Student: A lone arginine stands out among the many hydrophobic side chains of this site, on an L,D-transpeptidase from Rhodobacterales. These are the target and the nanobody set against it.

Target: MDEIIIAVVDKSDQKLHLYENGLKKYSWEVSTARKGKVTPTGTWNAQWLSKHHKSSIYNNAPMPYSIFYHGNFAIHGTDQISRLGMPASSGCVRLHPENAAVLYAMVEQVGKSNFAVRVID

Starting nanobody: QVQLVESGGGLVQAGGSLRLSCAASGSISDILITGWYRQAPGKQRELVATILAPTGIKYADSVKGRFTISRDNAKNTVYLQMNSLKPEDTAVYYCRHSILRNLRFKTYWGQGTQVTVSS

This is the structural model for those sequences.
């Protein structure tokens, strides 16, 4: 499999634009960091994946389909669906769980080094 | 306007080495994919090696262990070190950069450099 997957997280519109081999495939609502917190800008590959992750920082809060890309920052599913489309997290990129599952499966298939996250303002 | 300039191709005996360079001219930001592809006569262009920013490296199986891709960010240059060359490596080698601008992917290709490996 020679597929390359790129997730562009645009903080200004609270969307994740997903590209497969250079073609935009999905455009999903996200939540990035709320006022007073930071989702850093930059470009990273996936570092590690955790399907049933629990946050050690936030009392084992569920983070389904976590894709960690930079330190403790991850793209993951959330049960707080009504907040998608607005900044509401402590720094991670939150997705609807169904979309997080799709992305997670795609990253598993292509491999961590064939996936990149770019976060932009 | 972005131009990619390849260098380092040529004629070499089997078992020899070559180092290809690809320098980007003009202002480049937001590079996501950079790498090398090759096309032998009568065949389709195929991946040789790529870097998916920042550090995701992929090689074609036919070149693993013999070729090494690297990048000098200060010089905006990507390299392909080709060791233990075989006649089957004979091809035109193309440099690729793909960038994201205004949420649109743009891919730039160099004009290619010939590598010929004689037996």
């Amino acid at each position: 499999m020679d597929e390359i997957i790129i997730a562009v997280v645009d903080k200004s519109d609270q969307k994740l634009h997903l590209y497969e081999n250079g073609l935009k495939k999905y455009s999903w609502e996200v939540s990035t960091a709320r006022k007073g917190k930071v989702t850093p800008t930059g470009t990273w590959n996936a570092q590690w994946l955790s399907k049933h992750h629990k946050s050690s920082i936030y009392n084992n809060a569920p983070m389904p389909y976590s894709i960690f890309y930079h330190g403790n920052f991850a793209i993951h599913g959330t049960d707080q669906i009504s907040r998608l489309g607005m900044p509401a997290s402590s720094g991670c990129v939150r997705l609807h769980p169904e979309n997080a599952a799709v992305l997670y499966a795609m990253v598993e298939q292509v491999g961590k080094s064939n996936f990149a996250v770019r976060v932009i303002d | 306007q972005v131009q990619l300039v390849e260098s380092g191709g040529g004629l070499v005996q089997a078992g020899g080495s070559l180092r290809l360079s690809c320098a980007a001219s003009g202002s480049i930001s937001d590079i996501l994919i950079t790498g090398w592809y090759r096309q032998a006569p009568g065949k389709q262009r195929e991946l040789v090696a790529t870097i998916l920013a920042p550090t995701g490296i992929k090689y074609a199986d036919s070149v693993k262990g013999r070729f090494t891709i690297s990048r000098d960010n200060a010089k905006n240059t990507v390299y392909l070190q080709m060791n233990s060359l075989k006649p089957e490596d004979t091809a035109v080698y193309y440099c690729r950069h793909s960038i994201l601008r205004n949420l649109r992917f743009k891919t730039y290709w160099g004009q290619g450099t010939q590598v010929t490996v004689s037996s």

Numbering runs sequentially along each chain, not by an antibody scheme. How do the two meet?

Tutor: The binder's CDR1 lies by that arginine, Arg118, and by the target's Ile4 and Ile6. CDR2 runs past the target's Asn45, while CDR3 covers its Val8, His17 and Tyr19. Every structure and effect on binding here comes from computation, not experiment. Each candidate is compared with the template, the best design so far.

Student: What happens with the binder mutations Ala53→Thr, Ile57→His and Phe105→Met?

Tutor: Predicted binding is weaker. In CDR3, Met105 keeps the target's Tyr19 and Gly22 but loses Ile6, which the broader aromatic ring reached. In CDR2, Thr53 adds contact with the target's Thr43, and position 57 still only grazes the surface. The lost packing may matter, but the mutations aren't separated.

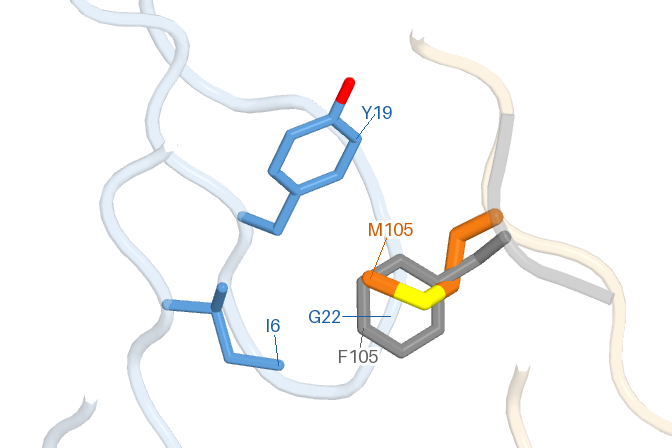
Phe105→Met near the target's Ile6, Tyr19 and Gly22, with the old side chain gray, the new one orange and target residues blue. These views use one predicted model apiece and draw its polar contacts as dashes; some don't hold up in repeat predictions, and the text doesn't count them.

Student: And Ile33→Leu, in CDR1?

Tutor: It is predicted to stabilize the complex, and Leu33 enters the template. The contacts don't explain why: isoleucine lay against the target's Ile4 and Ile6, whereas leucine only brushes Ile4, and the binder's Leu32 loses Arg118.

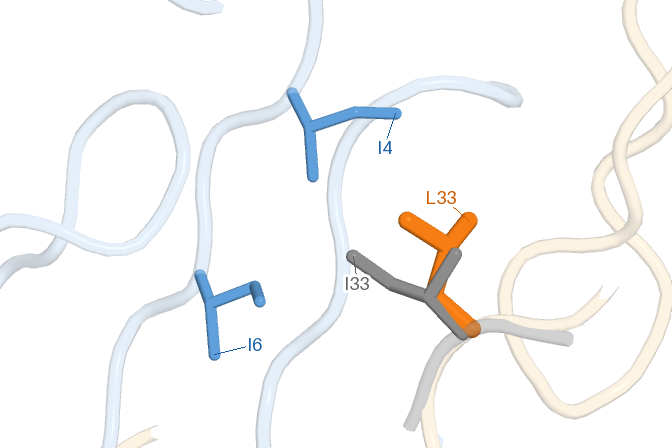
Ile33→Leu beside the target's Ile4 and Ile6.

Student: What about Asp30→Thr, Pro54→His and Ile57→His?

Tutor: Together they are predicted to destabilize the complex. Thr30 rests on the target's Arg118, and His57 has no lasting contact. Pro54 lay across the target's Thr43, Trp44 and Asn45; histidine trades that packing for hydrogen bonds. The binder's Ala53 and Gly56 lose their backbone bonds to Asn45, so the rigid proline may help shape CDR2.

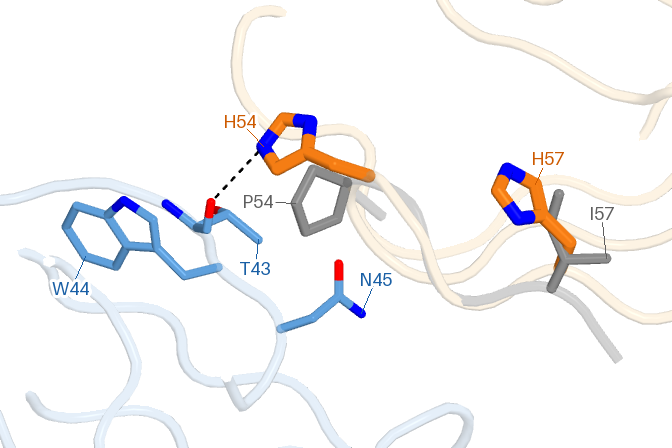
Pro54→His and Ile57→His, with the target's Thr43, Trp44 and Asn45.

Student: How does the candidate with Ile57→Thr, Leu103→Gly and Phe105→Gln fare?

Tutor: Predicted binding is much weaker, and no reliable pose emerges. In the template, Leu103 covers the target's Val8 and His17, and Phe105 its Ile6 and Gly22. Glycine and a polar amide would plausibly strip away much of that hydrophobic cover.

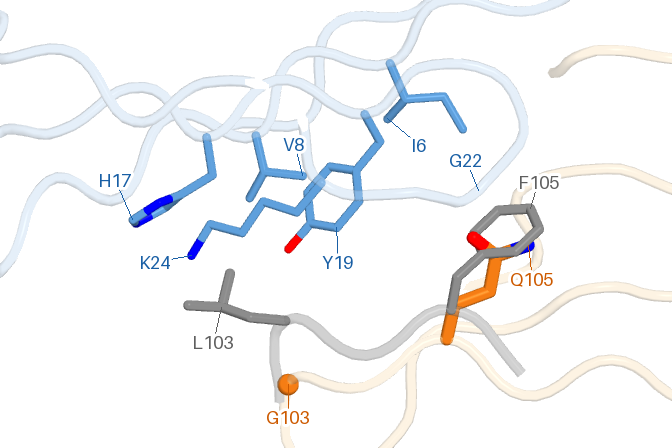
Phe105→Gln and Leu103→Gly laid onto the template's pose, near the target's Ile6, Val8, His17 and Tyr19.

Student: What does Ala53→Gly do alone?

Tutor: Predicted binding is essentially unchanged, so the template stays. Position 53 gives up its backbone hydrogen bond to the target's Asn45, while the binder's Asp30 and Lys58 gain salt bridges to Arg118 and Asp2, respectively. The gains and losses may cancel.

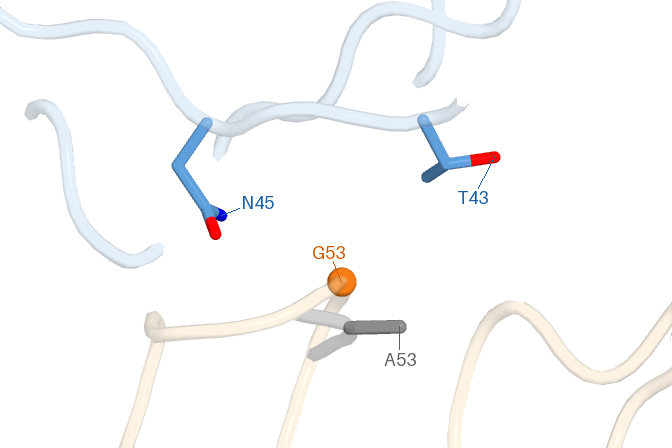
Ala53→Gly beside the target's Thr43 and Asn45.

Student: And Asp30→Trp, Ile31→Trp and Leu103→Val?

Tutor: This set is predicted to destabilize the complex greatly. Trp30 leans on the target's Arg118, and Trp31 hardly reaches it. The shorter Val103 holds the target's His17 and its backbone bond to Tyr19 but loses Val8. Either the added bulk or the shortened reach could be responsible.

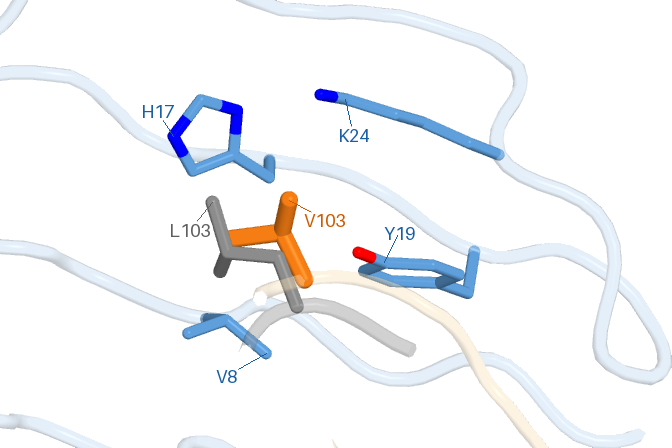
Leu103→Val near the target's Val8, His17 and Tyr19.

Student: What about Leu100→Thr, in CDR3?

Tutor: Predicted binding weakens. Leucine sat against the target's Val8 and Tyr19; threonine leaves both and hydrogen-bonds to Arg118. A polar contact apparently doesn't repay the loss of that nonpolar packing.

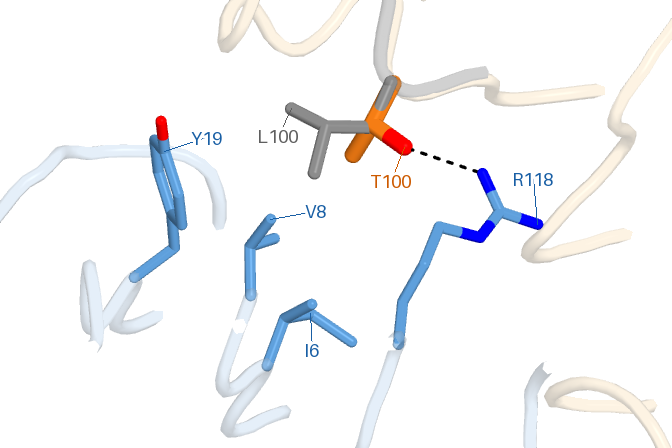
Leu100→Thr among the target's Val8, Tyr19 and Arg118.

Student: What comes of Gly56→Met, Leu100→Glu and Leu103→Ile?

Tutor: Predicted binding is far weaker, with no trustworthy placement of the binder. Glu100 would put a charge where leucine met the target's Val8 and Tyr19. Met56 adds bulk where glycine's backbone bonded to Asn45, and Ile103 changes the branching over His17. Any of these might contribute.

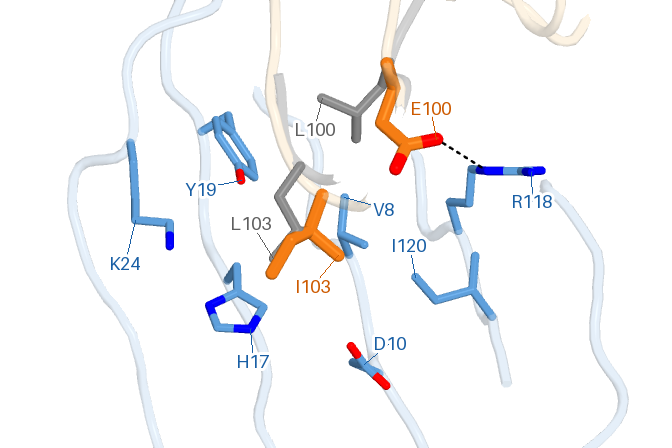
Leu103→Ile and Leu100→Glu, with the target's Val8, His17, Tyr19 and Arg118.

Student: And Asp30→Glu, Ile31→Val and Gly56→Lys?

Tutor: A large destabilization of the complex is predicted. Glu30 makes a backbone bond to the target's Arg118, which Val31 still only skims. Lys56 meets the target's Ser113, but both it and neighboring Thr55 lose their hydrogen bonds to Asn45. Glycine may allow a backbone shape that lysine disfavors, though its effect isn't isolated.

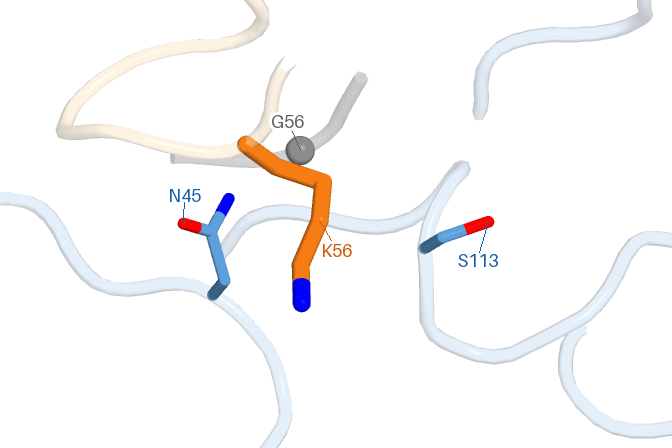
Gly56→Lys near the target's Asn45 and Ser113.

Student: What about Asp30→Ile, Leu32→Ile and Leu100→Arg?

Tutor: Predicted binding is much weaker, and the pose is too uncertain to give new contacts. Arg100 would bring positive charge to the target's Val8 and Tyr19, close to its Arg118. That is a plausible cause, but it tells us little about either CDR1 mutation.

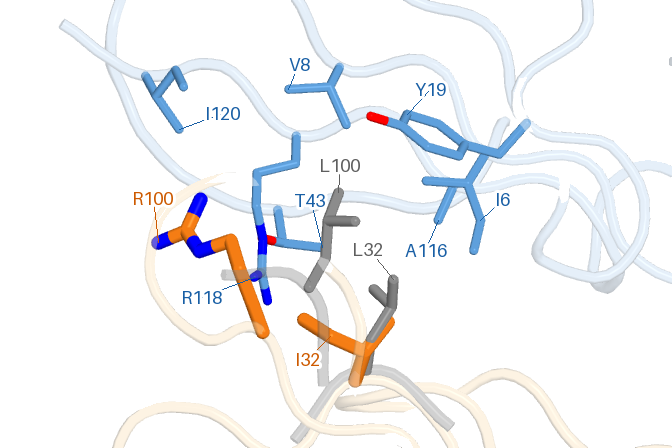
Leu100→Arg and Leu32→Ile laid onto the template's pose, near the target's Ile6, Val8, Tyr19 and Arg118.

Student: How about Leu32→Ala?

Tutor: It is predicted to destabilize the complex. Leucine pressed against the target's Ile6, which alanine's methyl group scarcely reaches. The binder's Leu33 settles onto Ile4, seemingly without making up the difference.

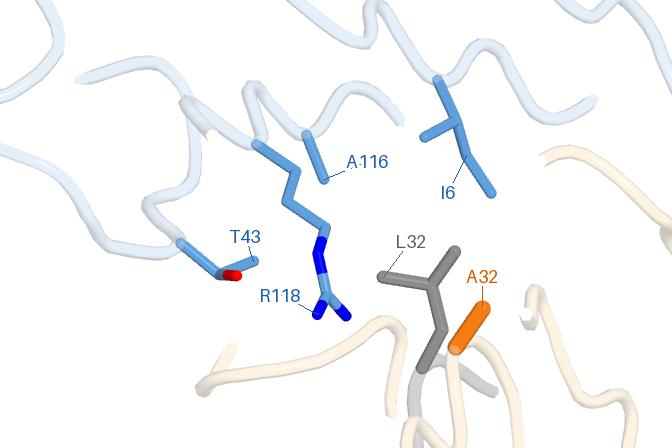
Leu32→Ala near the target's Ile6, Thr43 and Arg118.

Student: What happens with Ala53→Gly, Lys58→Arg and Lys106→Glu?

Tutor: Predicted binding is stronger, and all three join the template. In CDR2, Lys58 only skirted the target's Glu3 and Asn114, whereas arginine lies against Asp2 and forms a salt bridge with it. CDR1 also gains packing on Arg118 and Ile4. Gly53 was neutral alone, and position 106 has no persistent contact before or after. That makes Arg58 a tempting explanation, but the gain belongs to the set.

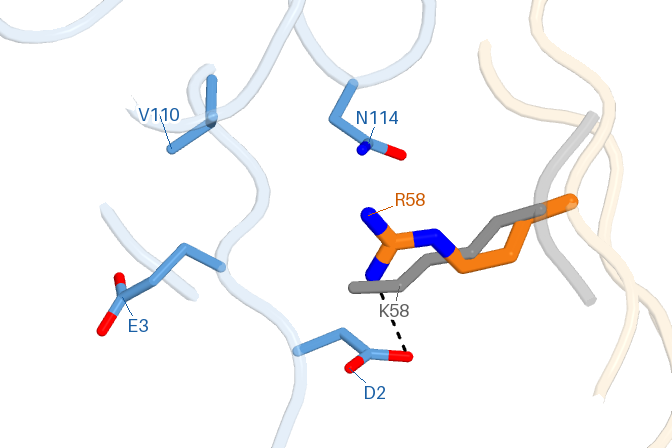
Lys58→Arg near the target's Asp2, Glu3 and Asn114.

Student: And Leu100→Glu, Leu103→Tyr and Arg104→Val?

Tutor: They are predicted to destabilize the complex severely. Glu100 pairs with the target's Arg118 but abandons Val8 and Tyr19. Tyr103 reaches the target's Val8 and Asp10, hydrogen-bonding to the latter, yet loses the backbone bond to Tyr19. Val104 loses arginine's faint touch there. The new polar contacts seem a poor exchange for CDR3's hold on Tyr19.

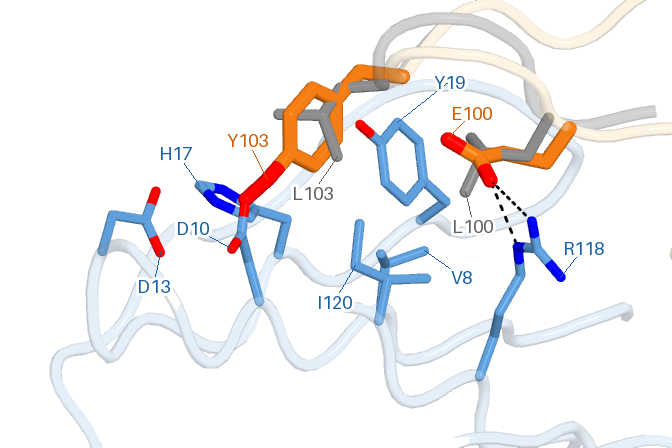
Leu103→Tyr and Leu100→Glu, with the target's Val8, Asp10, Tyr19 and Arg118.

Student: What about Asp30→Gln, Pro54→Ile and Leu100→Ser?

Tutor: Predicted binding becomes far weaker, with no dependable pose. Every CDR is altered at a contact: Asp30 met the target's Arg118, Pro54 its Thr43 and Trp44, and Leu100 its Val8 and Tyr19. Small, polar Ser100 may repeat threonine's problem, but the cause can't be assigned.

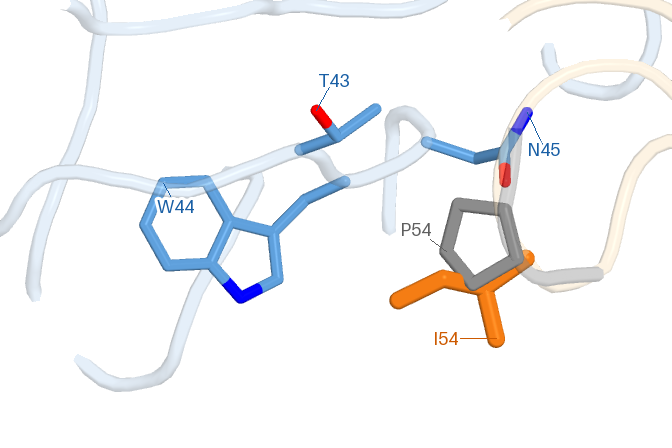
Pro54→Ile beside the target's Thr43, Trp44 and Asn45.

Student: What does Gly53→Thr do?

Tutor: The complex is predicted to be destabilized. Unlike glycine, threonine makes a backbone bond to the target's Asn45, and the binder's Pro54 regains contact there, so the contacts don't account for the result. Since alanine and glycine fared alike, perhaps this spot simply suits a small residue.

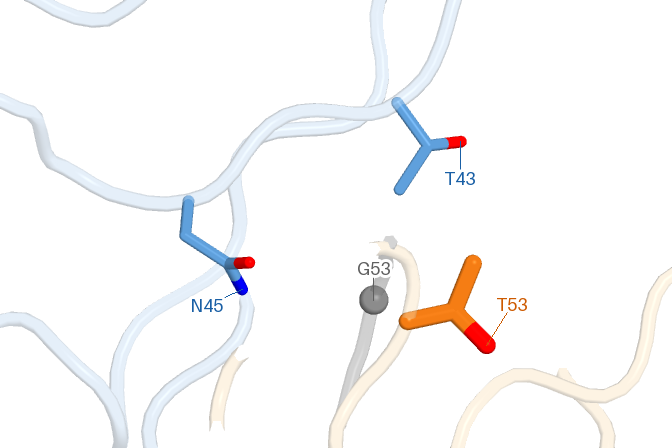
Gly53→Thr beside the target's Thr43 and Asn45.

Student: And Leu32→Ile on its own?

Tutor: This mutation is predicted to stabilize the complex and is carried into the template. Isoleucine keeps the target's Ile6 and Arg118 and adds Thr43. In CDR3, Leu100 gains a backbone bond to Arg118 and Leu103 regains Val8, although Asp30 and Leu33 lose some packing. Branching nearer the backbone seems to fit better, a benefit hidden in the earlier combination with Ile30 and Arg100.

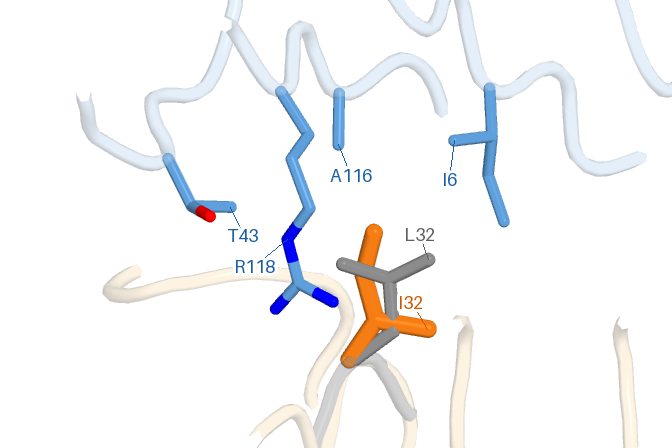
Leu32→Ile among the target's Ile6, Thr43, Ala116 and Arg118.

Student: What about Leu52→Phe, in CDR2?

Tutor: Predicted binding is weaker. Leucine nestles among the target's Ile4, Ile6, Asn114, Phe115 and Ala116. The ring keeps most of these but swaps Ile6 for Ile5, and the binder's Ile32 loses Arg118. The larger side chain may shift the fit.

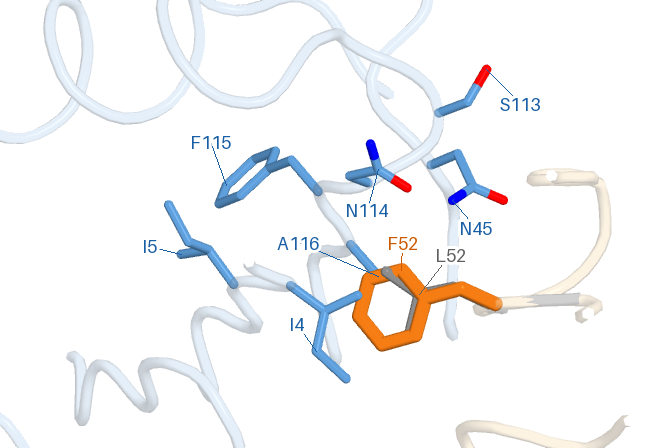
Leu52→Phe among the target's Ile4, Ile5, Asn114, Phe115 and Ala116.

Student: And Ile32→Glu?

Tutor: It is predicted to destabilize the complex substantially. Glu32 and the binder's Asp30 both form salt bridges with the target's Arg118, but position 32 loses Thr43, and Leu100 loses its backbone bond to Arg118. Holding a carboxylate against nonpolar Ile6 probably costs more than the charge pairing returns.

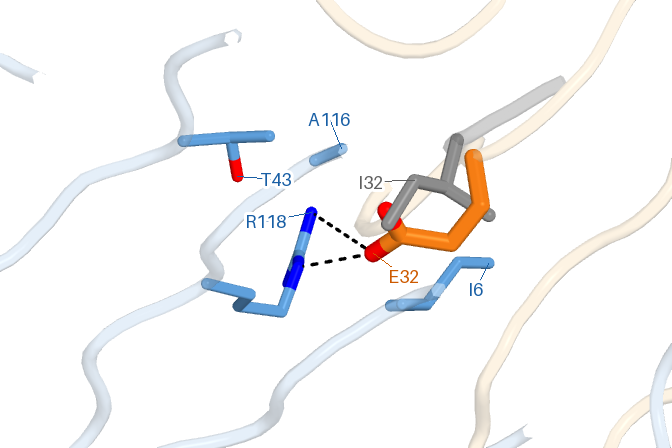
Ile32→Glu near the target's Ile6, Thr43 and Arg118.

Student: How does Arg58→Phe fare?

Tutor: Predicted binding is much weaker. In this template, arginine only lightly touches the target's Asp2, Glu3 and Asn114. Phenylalanine lies against Asp2, and the binder's Leu103 loses Val8. Positive charge near those acidic residues may help even without a steady salt bridge.

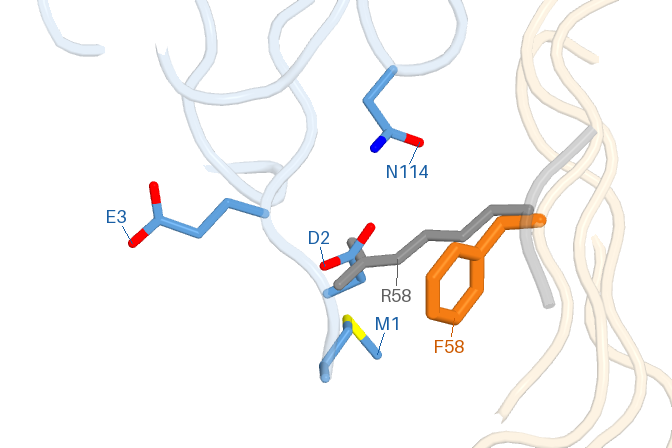
Arg58→Phe near the target's Asp2, Glu3 and Asn114.

Student: Which design comes out best overall?

Tutor: The template carrying Leu32→Ile, Ile33→Leu, Ala53→Gly, Lys58→Arg and Lys106→Glu. Its predicted binding is far stronger than the starting nanobody's, and its interface is modelled with confidence.

Final nanobody: QVQLVESGGGLVQAGGSLRLSCAASGSISDIILTGWYRQAPGKQRELVATILGPTGIRYADSVKGRFTISRDNAKNTVYLQMNSLKPEDTAVYYCRHSILRNLRFETYWGQGTQVTVSS

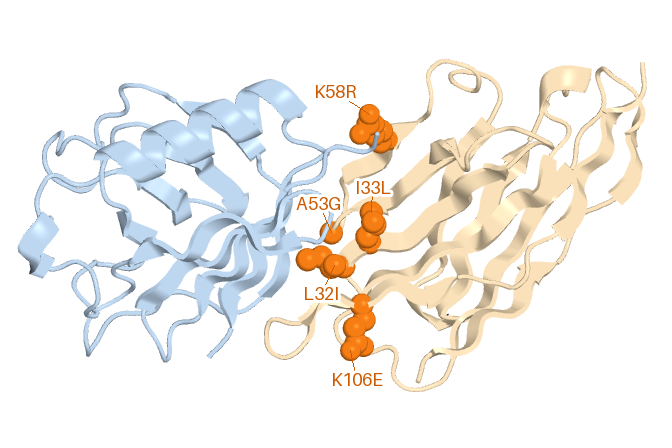
The whole final complex, with the target pale blue, the binder pale orange and side chains that differ from the start as orange spheres.

Student: So what does this target want from a binder?

Tutor: The predictions favor well-fitted hydrophobic side chains supported by backbone hydrogen bonds. In CDR1, they favor Ile32 against the target's Ile6, Thr43 and Arg118, with Leu33 beside it. In CDR3, they favor Leu100 on the target's Val8 and Tyr19. Leu103 over Val8 and His17 and Phe105 over Ile6 also look worth keeping, though they were only changed in combinations.

In CDR2, the preference is for Leu52 by the target's Ile4 and Ile6, a small residue at 53, and Arg58 near the acidic N-terminus. Pro54, Thr55 and Gly56 are probably best left to follow the strand at Thr43 to Asn45.

The predictions disfavor shrinking position 32, enlarging 52 or 53, and putting an aromatic ring at 58. Above all, they discourage trading hydrophobic packing at 32 or 100 for a polar side chain aimed at the target's Arg118, which the best design engages through backbone bonds and packing instead.